The site on the biotin carboxyl carrier protein subunit of acetyl-CoA carboxylase posed a mixed chemical problem. Its strands and loops were crowded with acidic side chains, which are costly to strip of water, and these lay beside a few nonpolar residues. A series of nanobody designs was compared against this surface, each made by changing the running best. All structures and binding effects described here were computed, and none was measured in an experiment.

Target sequence: MTEIKASITGNVWKILVTVGQEVEEDDEVVILESMKMEIPIESPDDGTVAEIRISEGDAVKQGAVLVVLND

Starting nanobody, numbered sequentially along the chain: QVQLQESGGGLVQAGGSLRLSCTTSGFTSSIKITSWFRQAPGEEREFVGAIFAFVGTTYYADSVKGRFTISRDNAKNTFYLQMNSLKTEDTAVYYCAALKRQKLTSTYGDYWGQGTQVTVSS

This is the structural model for those sequences.
Amino acid sequence: MTEIKASITGNVWKILVTVGQEVEEDDEVVILESMKMEIPIESPDDGTVAEIRISEGDAVKQGAVLVVLND
Amino acid sequence: QVQLQESGGGLVQAGGSLRLSCTTSGFTSSIKITSWFRQAPGEEREFVGAIFAFVGTTYYADSVKGRFTISRDNAKNTFYLQMNSLKTEDTAVYYCAALKRQKLTSTYGDYWGQGTQVTVSS
Repeated sequence: MTEIKASITGNVWKILVTVGQEVEEDDEVVILESMKMEIPIESPDDGTVAEIRISEGDAVKQGAVLVVLND
Repeated sequence: QVQLQESGGGLVQAGGSLRLSCTTSGFTSSIKITSWFRQAPGEEREFVGAIFAFVGTTYYADSVKGRFTISRDNAKNTFYLQMNSLKTEDTAVYYCAALKRQKLTSTYGDYWGQGTQVTVSS
């Protein structure tokens, strides 16, 4: 299991993946908004999306788990 | 190999609407992002918008936001650019493009269509 975490505190602006999607290292999976800036969150590894723990519009803190991959 | 073919271009009056199509063929399952670009004579190619192939999330340039809509018909391997409220500055050759990586910041395409002319007259 690989956890993809928020790199900064912000709001979930866009979710770019769906459960069951295969992703590769460096694929963008979520865009956060912080201080009017769009911050892409990239997958750290290859995997298949197992779970999405957020919804668009959610407030998240740095380190929060956003997406879980099967490894 | 992926091939892209645009269609639906033409002449339209300002304020009008036009729908472009981009048909994909080849190894289409490898496509992560499909996008539209445009280029007017003597200008650099400009990003118009994109759609993420699996989730369907769309992204648009500010100059077209609210007027243009991208959609996809997976059964036909086709994606569309619906252009409403057209302006003379929208006159350009429109290209569809495809990316094998899911990283919008590198939106220059791995594959490109040949382009279709859109002319907006006043």

Design 1 combined V55I in CDR2 with T105I in CDR3. Val55 had rested against the target's Leu16 and Val17, while Thr105 had made no lasting contact. Predicted affinity was far lower, and no reliable binding pose emerged. The extra carbon at position 55 may have crowded a close fit, although an effect of T105I could not be excluded.

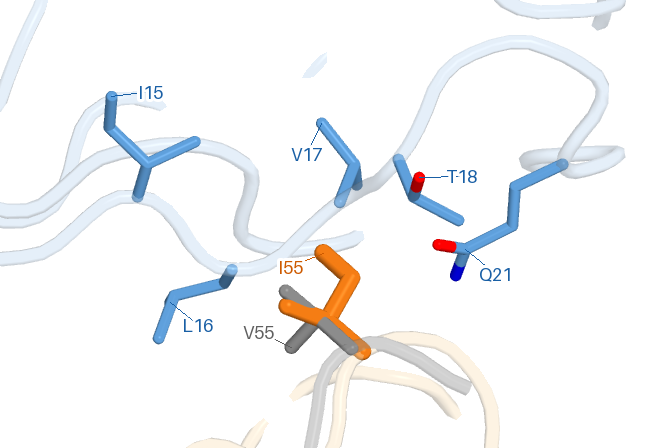
V55I is overlaid on the earlier pose, with the old side chain gray, the new one orange, and target residues including Leu16, Val17 and Thr18 blue. Throughout, dashed lines are the polar contacts of just the one model drawn; some don't hold up in repeat predictions, and the text doesn't count them.

Design 2 paired Y59Q with T105L. In CDR2, Tyr59 had lain against the target's Trp13, Lys14 and Glu38 and hydrogen-bonded to that glutamate, whereas Thr105 had no steady partner. The modelled interaction became much weaker, leaving the nanobody's placement uncertain. Loss of the aromatic ring, a nonpolar residue at position 105, or both could have been responsible.

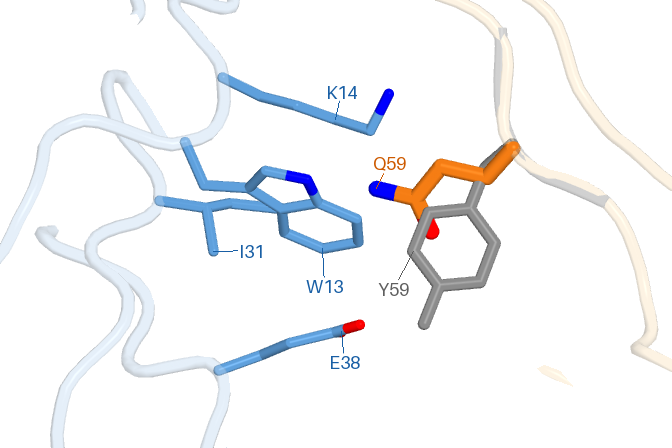
Y59Q is overlaid on the earlier pose near target Trp13, Lys14 and Glu38.

Design 3 introduced V55F and L104N. Val55 had touched the target's Leu16 and Val17, and the backbone of Leu104 in CDR3 had hydrogen-bonded to the target's Glu28. The pair was predicted to be very damaging. New contacts could not be assigned, but a phenyl ring was plausibly too large for the space that valine had filled.

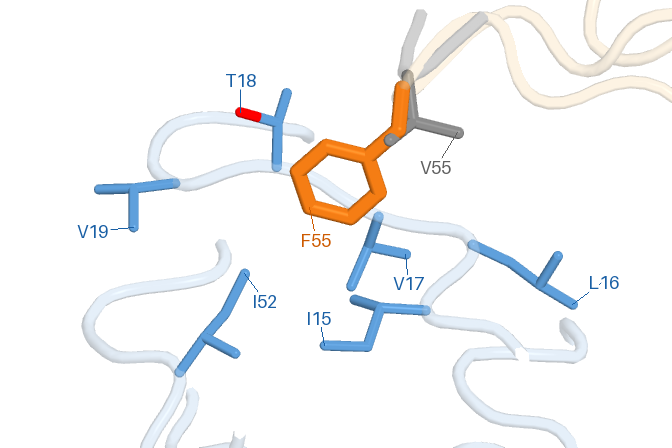
V55F is overlaid on the earlier pose near target Leu16, Val17 and Thr18.

Design 4 carried Y59S and Q102N. Tyr59 had covered the target's Trp13, Lys14 and Glu38. Gln102, in CDR3, had hydrogen-bonded to the target's Gln21, Asp27 and the backbone of Leu16 and Glu28. Predicted affinity was higher, and this design became the running best. Asn102 kept those bonds except the one to Asp27, against which it still rested. Ser59 only grazed the target's Lys14, and the nanobody's Lys32 lost a salt bridge to Asp27. The contacts alone did not explain the gain, though the shorter amide may have held its polar partners with less strain.

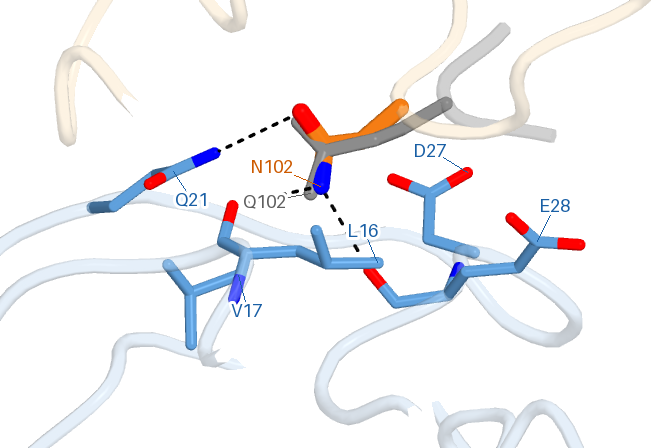
Q102N is shown with target Leu16, Gln21, Asp27 and Glu28.

Design 5 added F52Y and T105S. Phe52, in CDR2, had leaned on the target's Leu16, and Thr105 had lacked a stable contact. The modelled interaction grew stronger, so both changes were carried forward. Tyr52 stayed on Leu16 and gained a hydrogen bond to the target's Glu28, which also bonded to the backbone of the nanobody's Leu104, as it had at the start. These bonds may have helped, but so might an indirect effect of Ser105, which had no steady partner.

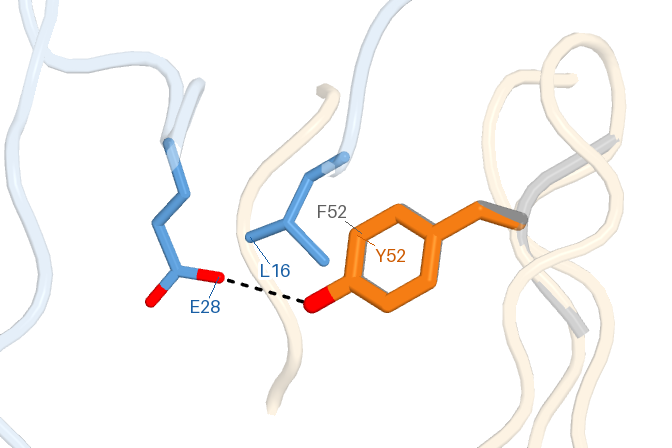
F52Y is shown with target Leu16 and Glu28.

In design 6, V55L altered the residue lying on the target's Leu16 and Val17, and K103F replaced a CDR3 lysine that had rested on the target's Glu28 and formed a salt bridge with Glu42. Together they were predicted to be very harmful, and no dependable pose was found. Phenylalanine could not supply the lost charge, and leucine may have fitted poorly at position 55.

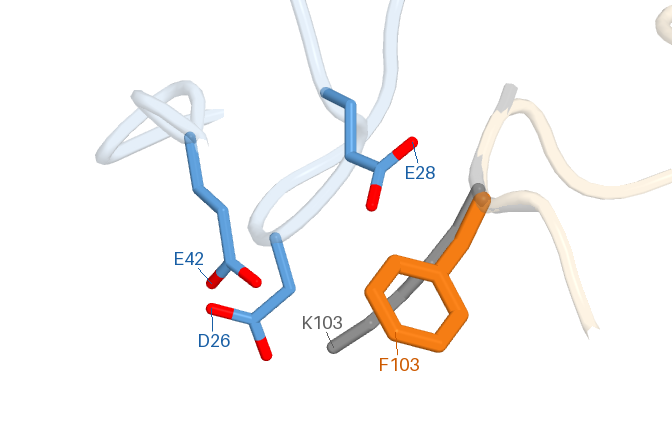
K103F is overlaid on the earlier pose near target Asp26, Glu28 and Glu42.

Design 7 brought together Y52K, R101N and N102Y. Tyr52 had contacted the target's Leu16 and Glu28, and Asn102 had bonded to their backbone and to Gln21. In the running best, Arg101 of CDR3 had formed salt bridges with the target's Glu24 and Asp27 and a hydrogen bond to the backbone of Glu25. Predicted affinity was much lower. The binding geometry was unresolved, perhaps because a charged anchor and a compact hydrogen-bond network were disturbed at once.

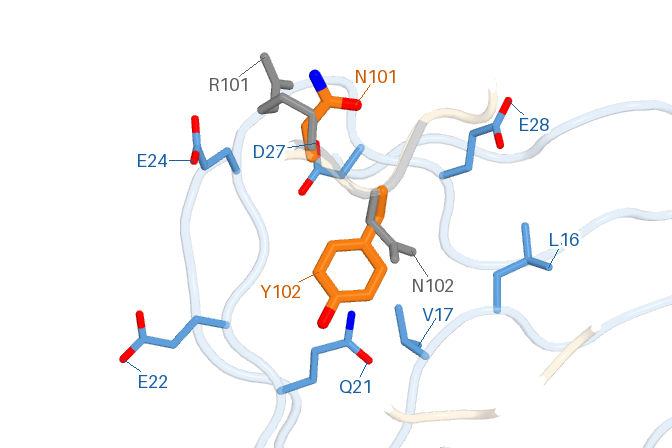
N102Y and R101N are overlaid on the earlier pose near target Gln21, Glu24, Asp27 and Glu28.

Design 8 contained S59G and K103R. Ser59 had only brushed the target's Lys14, while Lys103 had engaged its Glu28 and Glu42. The modelled interaction became weaker. Arg103 kept both contacts and added a hydrogen bond to the backbone of the target's Asp26, and Gly59 remained marginally in touch with Lys14, so the contacts did not account for the decline. Glycine may have loosened the nanobody's backbone, or arginine may have been harder to accommodate.

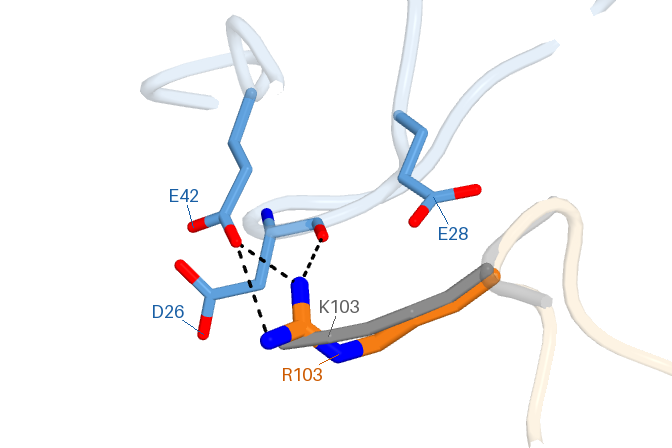
K103R is shown with target Asp26, Glu28 and Glu42.

Design 9 comprised S59W, N102H and L104Y. Ser59 had skimmed the target's Lys14, Asn102 had bonded to its Leu16, Gln21 and Glu28, and the Leu104 backbone had also bonded to Glu28. The combination was predicted to be severely damaging and gave no trustworthy pose. Three larger rings may have been too bulky, particularly where Asn102 had approached the target's backbone.

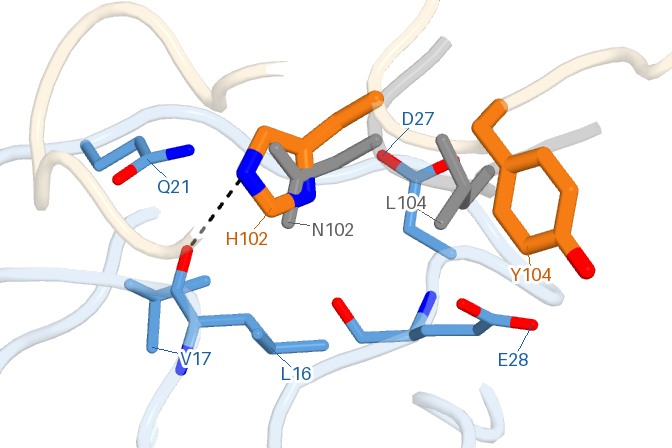
N102H and L104Y are shown with target Leu16, Gln21, Asp27 and Glu28.

Design 10 made the changes Y52T and V55I. Both old residues had rested on the target's Leu16, with Tyr52 also reaching its Glu28 and Val55 its Val17. Far lower affinity was predicted, and the nanobody could not be placed reliably. Threonine may have been too short to cover Leu16, while isoleucine may have crowded the same patch.

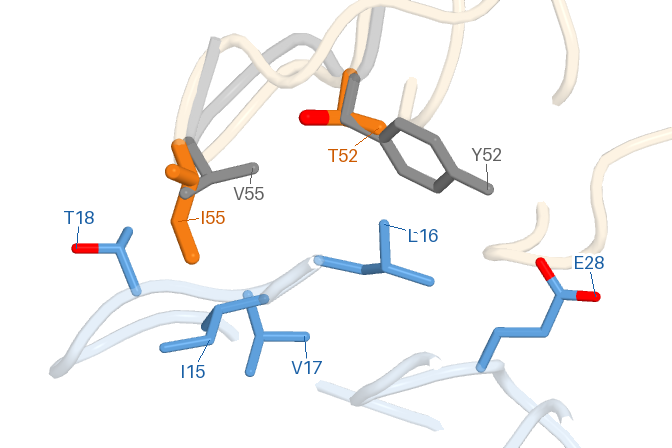
V55I and Y52T are overlaid on the earlier pose near target Leu16, Val17 and Glu28.

Design 11 coupled Y52K with V55I, replacing the same partners of the target's Leu16, Val17 and Glu28. The modelled interaction became far weaker, with no well-defined pose. Any attraction between the new lysine and Glu28 apparently failed to offset the missing ring, the larger residue at position 55, or both.

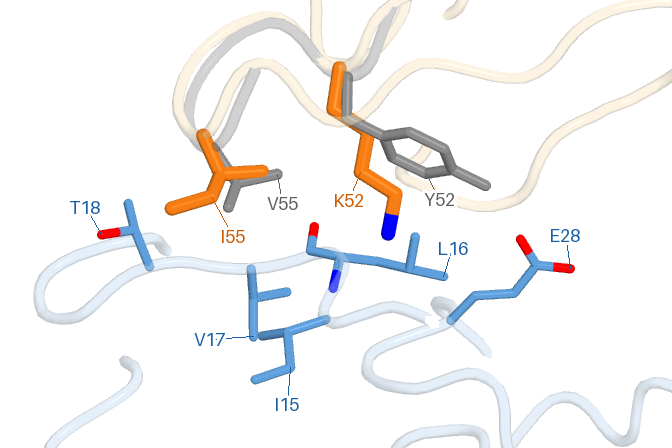
V55I and Y52K are overlaid on the earlier pose near target Leu16, Val17 and Glu28.

Design 12 joined K32L in CDR1 to Y52R. Lys32 had made only glancing contact with the target's Gln21 and Glu22, and Tyr52 had engaged its Leu16 and Glu28. These changes were predicted to be very harmful, and the new contacts could not be determined. Since Val55 was intact, the result suggested that position 52 suited an aromatic ring better than a positive charge, though K32L may also have contributed.

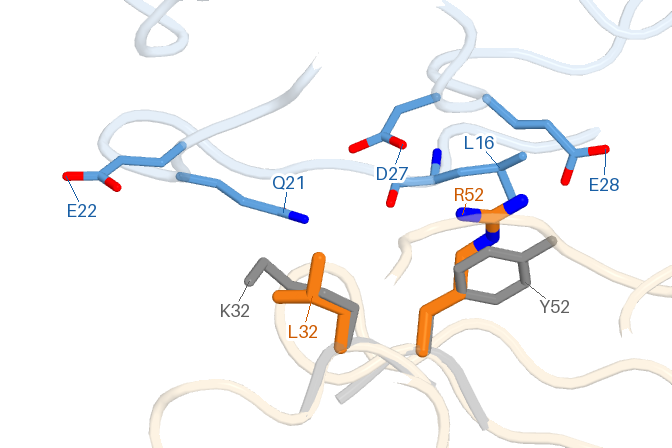
Y52R and K32L are overlaid on the earlier pose near target Leu16, Gln21, Glu22 and Glu28.

Design 13 introduced R101G and K103H. Arg101 had paired with the target's Glu24 and Asp27, and Lys103 with its Glu42. Predicted affinity was much lower, and no credible pose remained. Glycine has no side chain and histidine is mostly uncharged at neutral pH, so loss of the salt bridges was the likely cause.

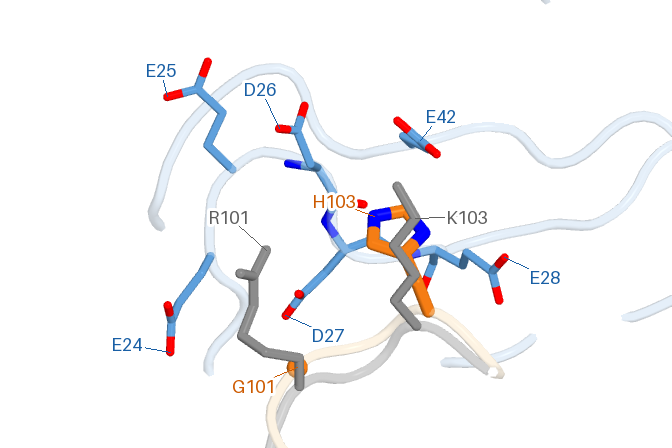
K103H and R101G are overlaid on the earlier pose near target Glu24, Asp27 and Glu42.

Design 14 combined Y52F, S59Y and S106K. Tyr52 had contacted the target's Leu16 and Glu28, Ser59 had scarcely reached its Lys14, and Ser106 in CDR3 had no regular partner. The set was predicted to be advantageous, and this design became the running best. Phe52 stayed on Leu16 but gave up the bond to Glu28. Tyr59 spread over the target's Trp13, Lys14, Ile31 and Glu38 and hydrogen-bonded to Glu38, while Val55 additionally reached the target's Thr18. This broader packing may have outweighed the lost bond. Lys106 made no stable contact, although its charge could have complemented the acidic surface from a distance.

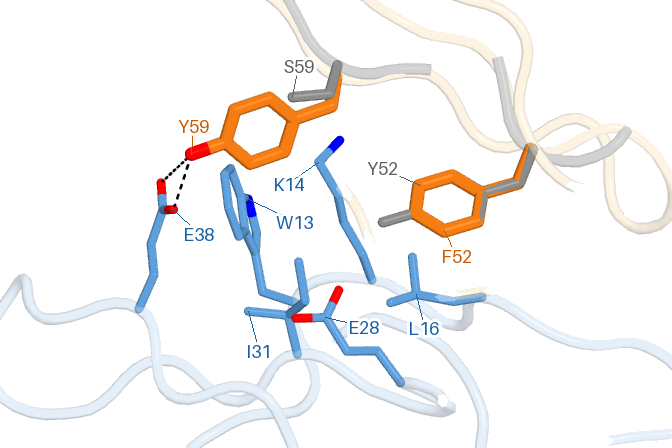
S59Y and Y52F are shown with target Trp13, Lys14, Leu16, Glu28, Ile31 and Glu38.

Design 15 carried V55T and T107Y. Val55 had lain against the target's Leu16, Val17 and Thr18, whereas Thr107 in CDR3 had made no persistent contact. The modelled interaction became much weaker. Thr55 kept Leu16 and Val17 but not Thr18, Tyr107 found no steady partner, and Tyr59 lost its packing against the target's Trp13 and Glu38. Threonine resembles valine in shape, so its hydroxyl may have been unsuited to this largely nonpolar patch, though an indirect effect of Tyr107 remained possible.

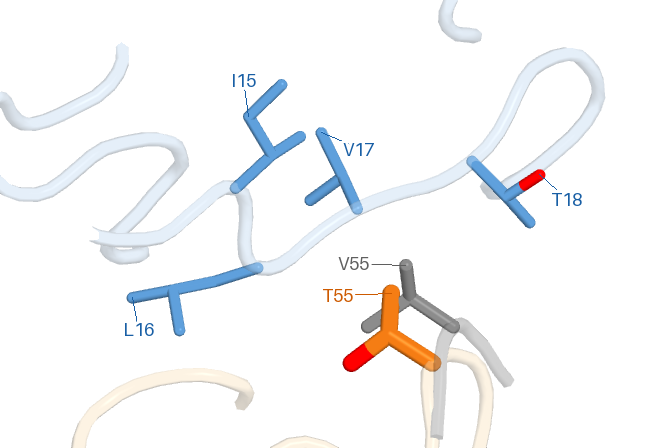
V55T is shown with target Ile15, Leu16, Val17 and Thr18.

Design 16 paired V55I with K103W. Val55 had covered the target's Leu16, Val17 and Thr18, and Lys103 had met its Glu28 and Glu42. Predicted affinity was far lower, with no reliable placement. Crowding at position 55 and loss of the Glu42 salt bridge were both plausible causes.

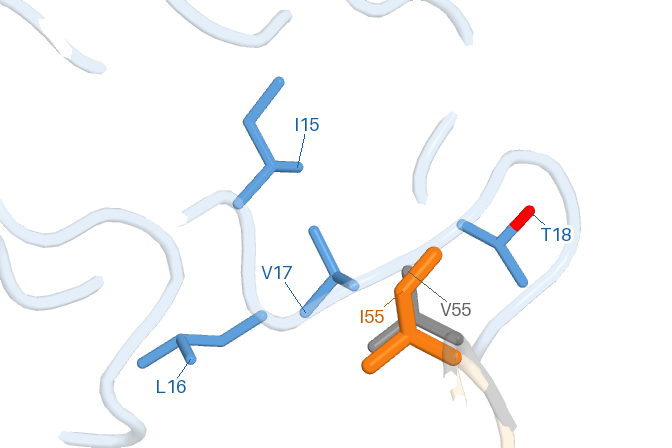
V55I is shown with target Ile15, Leu16, Val17 and Thr18.

Design 14 ranked best overall, with a confidently modelled interface and far higher predicted affinity than the start. Because positions 52 and 59 had returned to their starting residues, it differed only by Q102N, T105S and S106K. Of these residues, only Asn102 steadily contacted the target, but none of the changes was tested alone.

Best design: QVQLQESGGGLVQAGGSLRLSCTTSGFTSSIKITSWFRQAPGEEREFVGAIFAFVGTTYYADSVKGRFTISRDNAKNTFYLQMNSLKTEDTAVYYCAALKRNKLSKTYGDYWGQGTQVTVSS

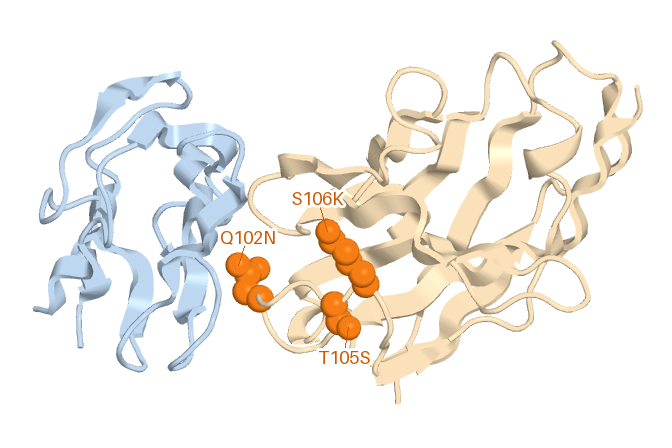
The whole complex is shown with the target pale blue, the nanobody pale orange, and side chains that differ from the start as orange spheres.

Overall, the predictions favored a binder that met the target's nonpolar residues with CDR2 and its acidic residues with CDR3. In CDR2, they favored phenylalanine or tyrosine at position 52 over the target's Leu16, and a small, nonpolar valine at position 55 against its Leu16, Val17 and Thr18. Tyrosine at position 59 gave broad contact around the target's Trp13 and Glu38, although serine also appeared in improved designs. The nanobody's Phe54, Thr57 and Thr58 contacted the target but were never varied.

In CDR3, the predictions favored positive side chains on either side of a short amide: Arg101 for the target's Glu24 and Asp27, Lys103 for its Glu42, and Asn102 for its Gln21 and nearby backbone, with the Leu104 backbone bonding to its Glu28. They disfavored designs that enlarged position 55 or made it polar, removed the ring at 52, placed a ring at 102, or gave up the charges at 101 and 103. Because every design carried several changes, these preferences remained inferences from the series as a whole.